# Side-chain changes in a minibinder for glycine cleavage system H protein

The surface covered by this minibinder combines strands, loops and short helical stretches, with acidic side chains scattered around exposed hydrophobic ones. It belongs to the lipoate-binding glycine cleavage system H protein from Lactobacillaceae. All structures and binding effects here were computed, not measured.

Target: MSESRPSLWQRLFSWWPRHKAPEPSVTIKDGVWLEQRDQGHYRLGLSSDALDQIGEISFADLPVLDGDVLAEGDDILEVESDKAVENFKTPVAGTIIKVNEALITDPSRLNENSQSDNWVLDIQSH

Starting binder, 84 residues: MEYELVWKPRRKYQKLRRLIVDEDGKEFWKYVGVAWFDEKEGEFYALLFKGKIRILARVEILDYEELEDGTIVARVRVEELEAQ

The predicted pose of the binder on its target:
Amino acid sequence: MSESRPSLWQRLFSWWPRHKAPEPSVTIKDGVWLEQRDQGHYRLGLSSDALDQIGEISFADLPVLDGDVLAEGDDILEVESDKAVENFKTPVAGTIIKVNEALITDPSRLNENSQSDNWVLDIQSH
Amino acid sequence: MEYELVWKPRRKYQKLRRLIVDEDGKEFWKYVGVAWFDEKEGEFYALLFKGKIRILARVEILDYEELEDGTIVARVRVEELEAQ
């Protein structure tokens, strides 16, 4: 079983049996999890292991905005903890759909160590 | 209290810091919240972090200096709005 195609964007593929199993498609690279939300639409967040290694987070800086075009490896979040300042980078290229502004206005939510609280942004791959 | 707004391009929120003088008289800056410009109101606002409490404040730019990298450091007055 293989994949789907973008761009004619699935109008022709509405009849396409695209499946195979949609296990939760979460992968982790350098402390950033990547979850496929839809065709070409991914959510990025911080892995539990990375958050545990950083320590108690007190401040965050989001160097990106909705609509920004990212290359793989671009910075997406800087966090400050009692132990360190750490930068996280996008594992994929694309255009930002939405950033999680709550990380900036309430960075302590990262300490809750849950995927609903540790997501950083949604991105549309090119 | 002496506050500075550290503005950088390509940020929705800017950092707000306060000058702290420790027991030995040494000075250091501590980030204490975030600030933004509200286009609807035409004013700067800030959210001050005090533990788990967030306090809304109005921010008045007193003066500013642009650094070589485009960062703007502004001396500001901060007025908490919780006492409405």

Each candidate was made from the running best, initially the starting binder, and compared with it. Changes always refer to binder residues.

## R10→F

The binder's loop residue R10 formed a salt bridge with target D68. In predicted binding, R10→F made the binder inferior to the running best, and it was dropped. No reliable pose emerged. A phenyl ring cannot pair with a carboxylate, which may explain the loss.

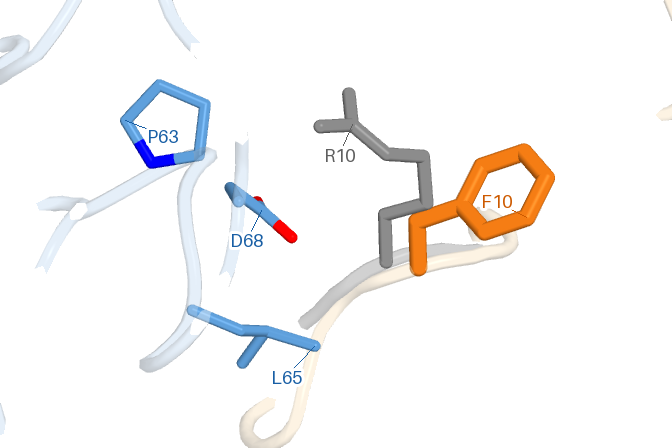
R10→F near target P63, L65 and D68, with the old side chain gray, the new one orange and target residues blue. The close-ups each come from a single predicted structure, whose polar contacts are dashed; only those that persist from model to model count as bonds in the text.

## E39→P

E39 sat in a binder loop without lasting target contact. Per the model, E39→P probably left recognition intact. Proline made no steady contact either, and the loop apparently tolerated its rigidity. The change was not kept.

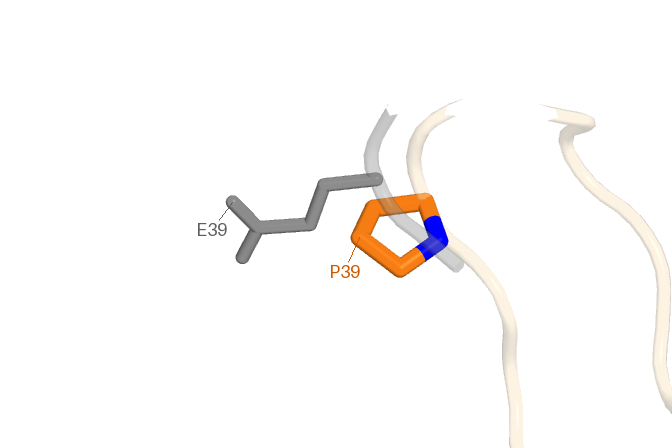
E39→P, with no target residue close enough to draw.

## R54→F

On the binder's fifth strand, R54 formed a salt bridge with target D106 and hydrogen-bonded to the backbone of T105. Under R54→F, predicted affinity moved downward, so arginine stayed. The complex could not be placed confidently, plausibly because phenylalanine supplies neither polar interaction.

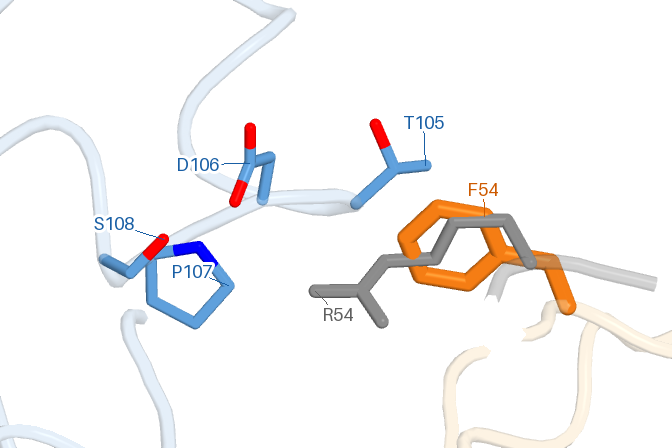
R54→F beside target T105, D106, P107 and S108.

## R54→H

The same arginine, contacting target T105 and D106, was next replaced by histidine. With R54→H included, the binder was expected to outbind the running best, and took its place.

H54 rested against D106 and hydrogen-bonded to it, suggesting that a compact polar ring suits this site. Elsewhere, binder R10 gained contact with target L65, R11 lost P63, and K15 switched its salt bridge from E78 to D61. These shifts may also have contributed.

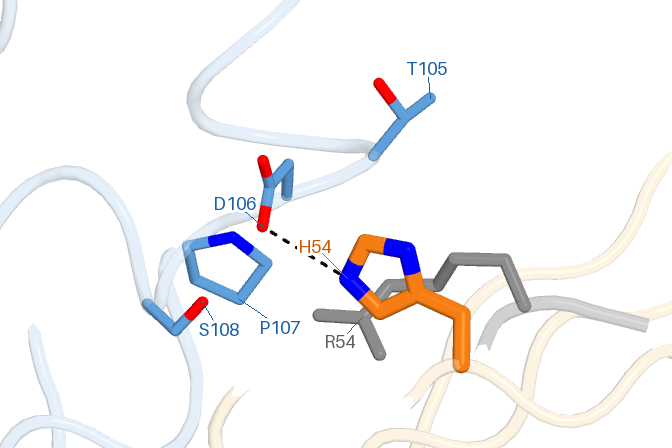
R54→H beside target T105, D106, P107 and S108.

## V32→D

V32, on the binder's third strand, only grazed target F59. With V32→D, predicted affinity fell, and the change was discarded.

Aspartate grazed F59 too. Binder R11 and L47 gained contacts with target P63 and T105, respectively, while R10 lost L65 and K52 lost a salt bridge to E112. Aspartate is a poor strand former and adds negative charge near an acidic surface, and either could have hurt.

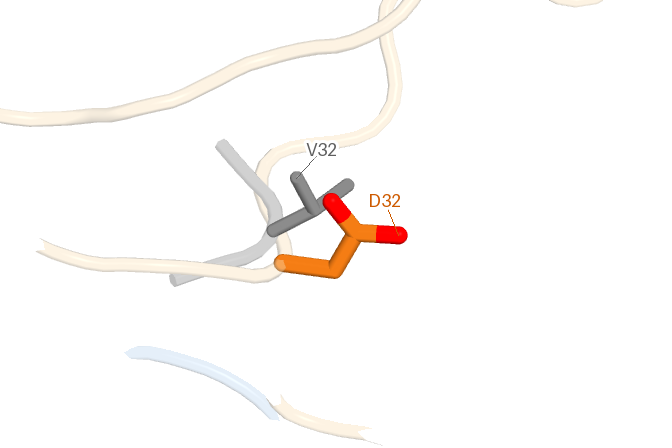
V32→D, with no target residue near enough to show.

## V34→I

On the same strand, V34 made only glancing contact with target F59 and I104. For binding the target, V34→I was predicted to be superior, and it became the running best. Isoleucine settled against T105. Its extra carbon probably improved packing while preserving the branched shape that strands favor.

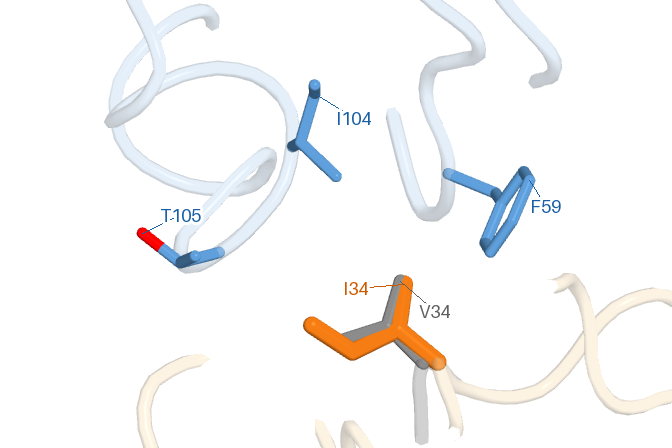
V34→I near target F59, I104 and T105.

## F49→Y

F49, on the binder's fourth strand, lay against target F59, T105 and P107. Per the model, F49→Y greatly impaired recognition, so it was rejected. No dependable pose was found. The added hydroxyl may have been crowded, or buried without a partner, in this largely nonpolar patch.

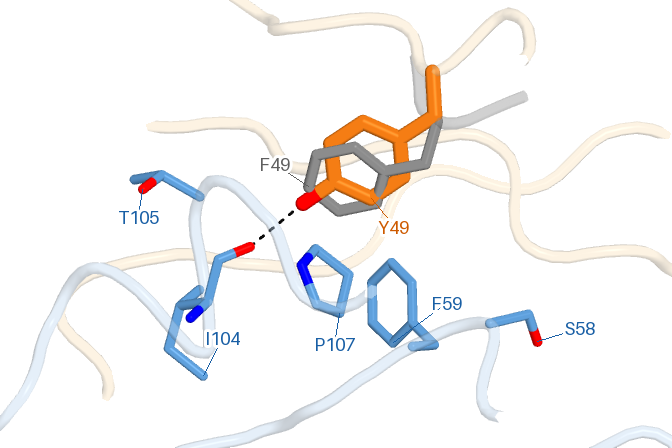
F49→Y among target S58, F59, I104, T105 and P107.

## H54→R

H54 packed against and hydrogen-bonded to target D106. Under H54→R, which restored the original residue alongside I34, computed affinity dropped steeply, and histidine was retained.

Arginine regained its salt bridge with D106, but binder K52 lost its own with E112. As in the earlier comparison, histidine's close fit seemed to count for more than arginine's charge.

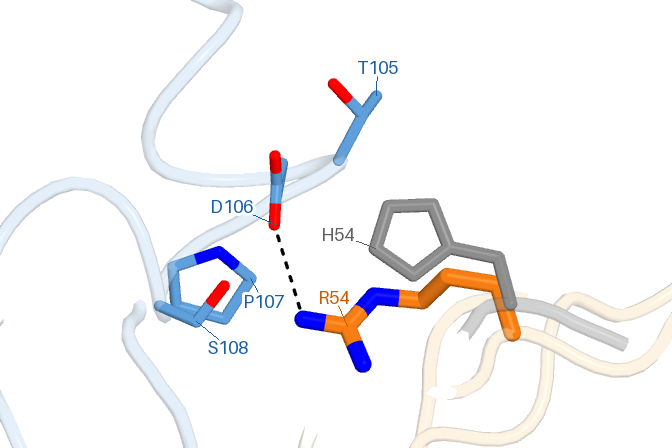
H54→R beside target T105, D106, P107 and S108.

## R10→W

By now, R10 lay against target L65 as well as pairing with D68. A binder carrying R10→W was expected to underperform the running best by a wide margin, and it was set aside. Its pose was uncertain. Tryptophan could in principle cover a leucine, but its bulk and lack of charge probably suited this spot poorly.

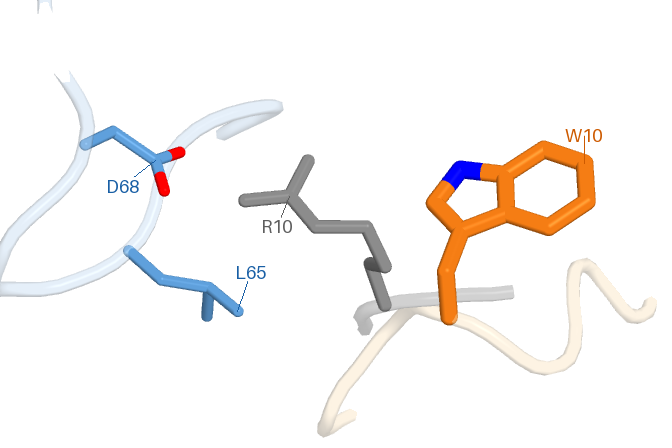
R10→W overlaid on the earlier design's pose, near target L65 and D68.

## K12→H

The binder's loop residue K12 formed a salt bridge with target E101. With K12→H, modelled affinity fell, so lysine stayed. Histidine touched L65 and E101 and hydrogen-bonded to the latter. Those contacts apparently did not make up for the lost charge pair, histidine being mostly neutral.

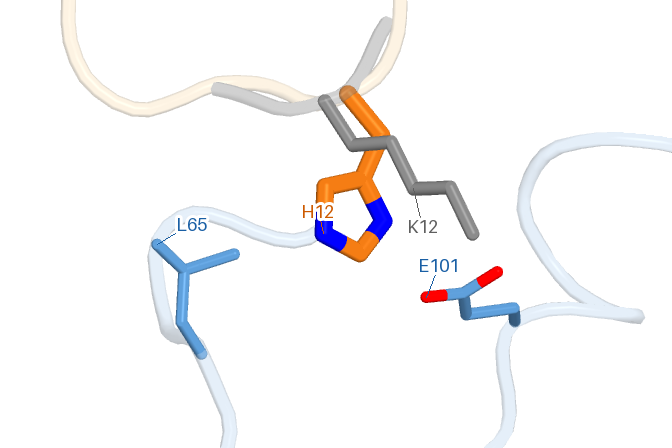
K12→H near target L65 and E101.

## K52→E

K52 reached from a binder loop to form a salt bridge with target E112. In predicted binding, K52→E was far inferior to the running best and went no further.

Glutamate found no stable contact, and binder H54 lost its hydrogen bond to D106. Charge reversal probably replaced attraction with repulsion and unsettled the neighboring interaction.

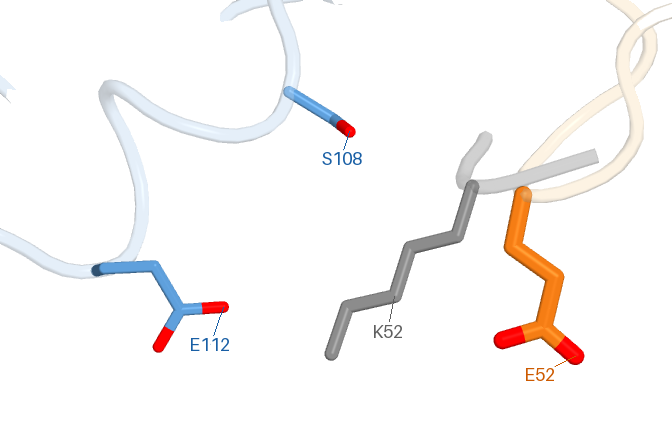
K52→E near target S108 and E112.

## R10→K

R10, contacting target L65 and D68, was next exchanged for another cation. Per the model, R10→K probably impaired recognition, and it was not adopted.

Lysine only brushed L65 and made no salt bridge with D68. Positive charge alone thus seemed insufficient. Arginine's longer reach and broad guanidinium group may be what allows both contacts.

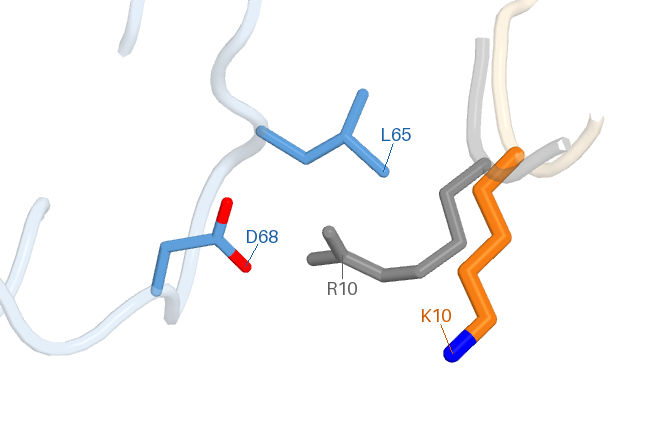
R10→K near target L65 and D68.

## K15→Q

On the binder's second strand, K15 rested on target F59 and D61 and formed a salt bridge with D61. Under K15→Q, predicted affinity moved upward, giving a new running best.

Glutamine stayed against F59 and hydrogen-bonded to D61. Binder K8 gained a salt bridge to D61, while Y13 lost contact with target I104. Since binder R11 also paired with D61, a neutral residue at 15 may have eased crowding among positive charges and let K8 in.

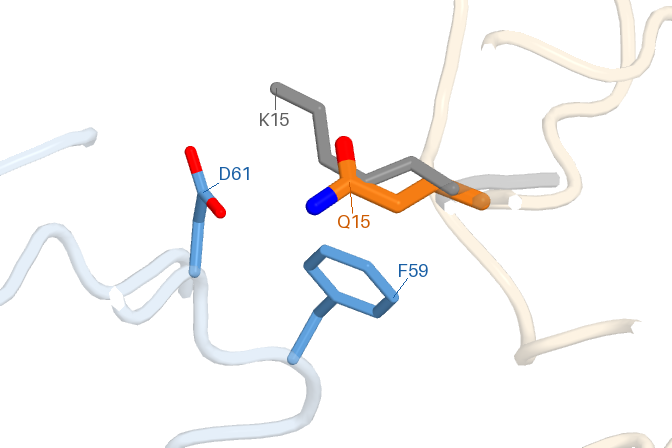
K15→Q beside target F59 and D61.

## K50→N

K50, on the binder's fourth strand, had no persistent target contact. With K50→N in place, the binder was expected to track the running best closely, and the change was not kept. Asparagine made no steady contact either. The backbone of binder G51 gained a hydrogen bond to target S108, without apparent benefit.

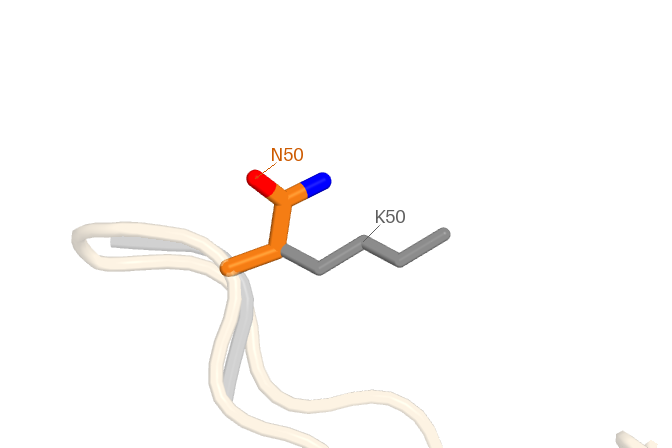
K50→N, with no target residue within drawing range.

## R10→Q

R10 still touched target L65 and paired with D68. With R10→Q, predicted affinity fell sharply, so arginine remained. The model gave no trustworthy pose. Glutamine can donate hydrogen bonds, but it is shorter and uncharged, and probably could not replace the link to D68.

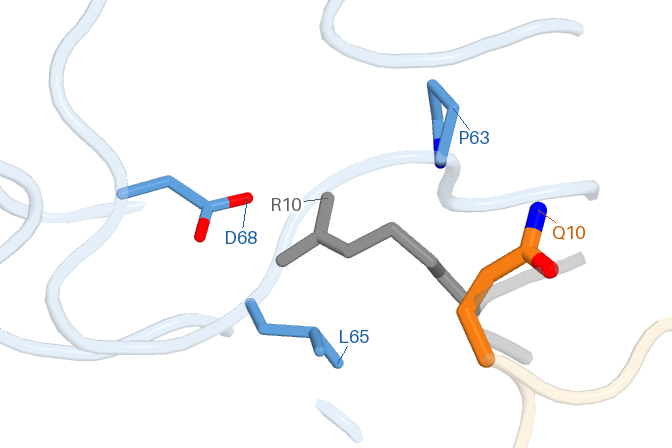
R10→Q overlaid on the earlier design's pose, near target P63, L65 and D68.

## E41→S

E41 occupied a binder loop with no consistent target contact. In predicted binding, E41→S was on par with the running best, which stayed unchanged. Serine did not engage the target either, so removing a negative charge this far away apparently mattered little.

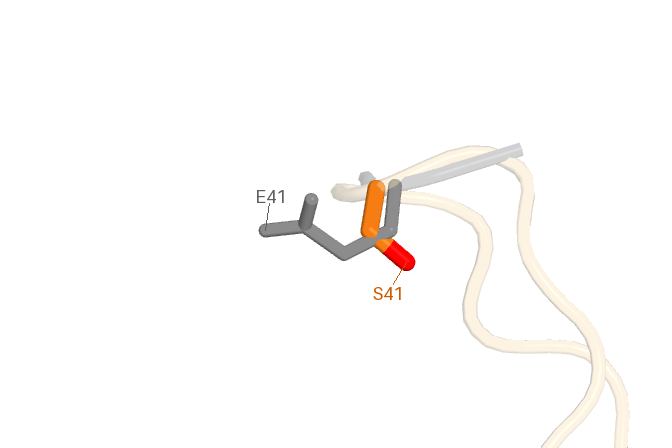
E41→S, with no target residue nearby to draw.

## I34→F

I34, on the binder's third strand, packed against target T105. Per the model, I34→F severely impaired recognition, and it was rejected. No convincing pose was obtained. Together with the valine comparison, this suggested room for one extra carbon but not for an aromatic ring.

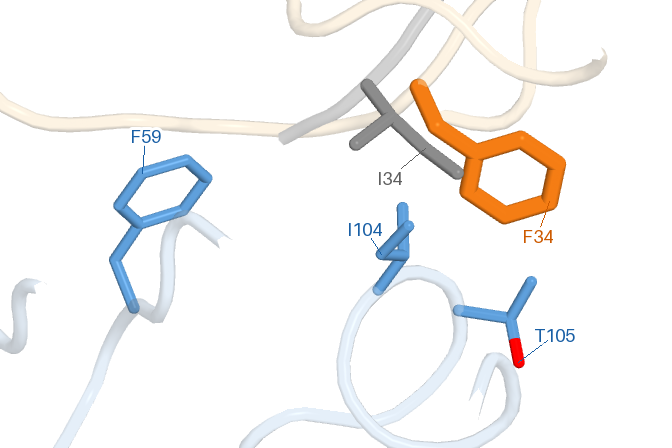
I34→F near target F59, I104 and T105.

## R11→N

The binder's loop residue R11 formed a salt bridge with target D61 and lay against P63. Under R11→N, computed affinity dropped a long way, and arginine was kept. The pose became unreliable. Short, neutral asparagine presumably could neither pair with D61 as arginine did nor cover the proline.

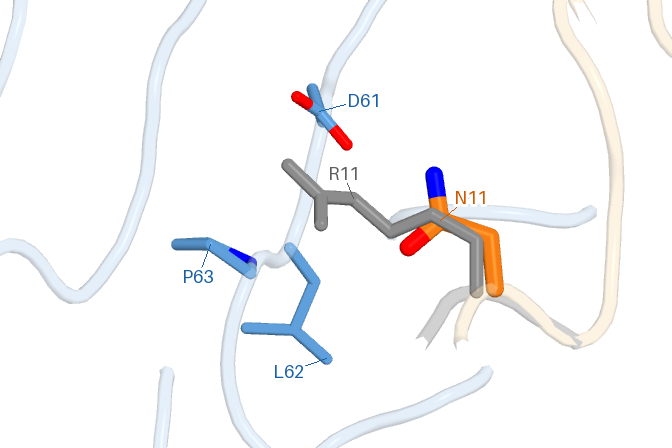
R11→N near target D61, L62 and P63.

## What this target wants from a binder

The best design carried K15→Q/V34→I/R54→H. It was predicted to bind far better than the starting binder, with a confidently modelled interface.

Final binder: MEYELVWKPRRKYQQLRRLIVDEDGKEFWKYVGIAWFDEKEGEFYALLFKGKIHILARVEILDYEELEDGTIVARVRVEELEAQ

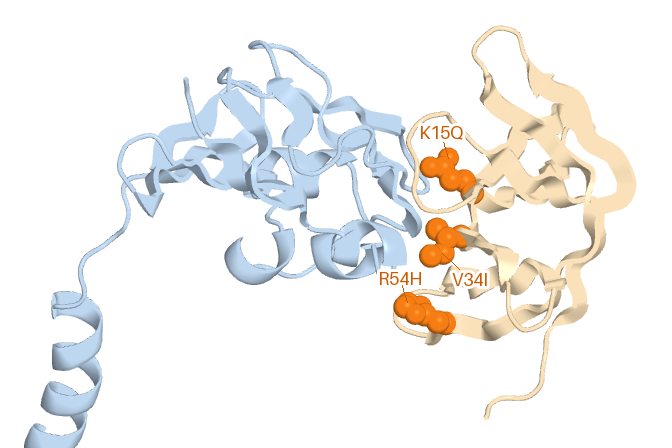
The final complex, with the target pale blue, the binder pale orange and the side chains that differ from the start as orange spheres.

The predictions favor closely fitted nonpolar side chains over target F59, T105 and P107. That means phenylalanine at binder position 49 and isoleucine at 34. Binder Y13, on T105, and Y31, on F59 and E80, also contributed contacts but were never varied.

Around this patch, they favor long cations facing the target's acids: binder R10 against D68 and L65, R11 against D61 and P63, K12 against E101, and K52 against E112. At position 10, arginine outdid every replacement tried, even lysine. Binder K8 and K30 added untested salt bridges to D61 and D82. Two sites preferred a largely neutral hydrogen-bonding residue to a cation: Q15 at target D61 and F59, and H54 at D106.

The predictions argue against acids at binder positions 32 and 52, aromatic rings at 10 and 34, phenylalanine at 54, a hydroxyl on F49, and the shorter polar replacements tried at 11 and 12. The changes at 39, 41 and 50, whose side chains made no steady target contact, offered no predicted gain.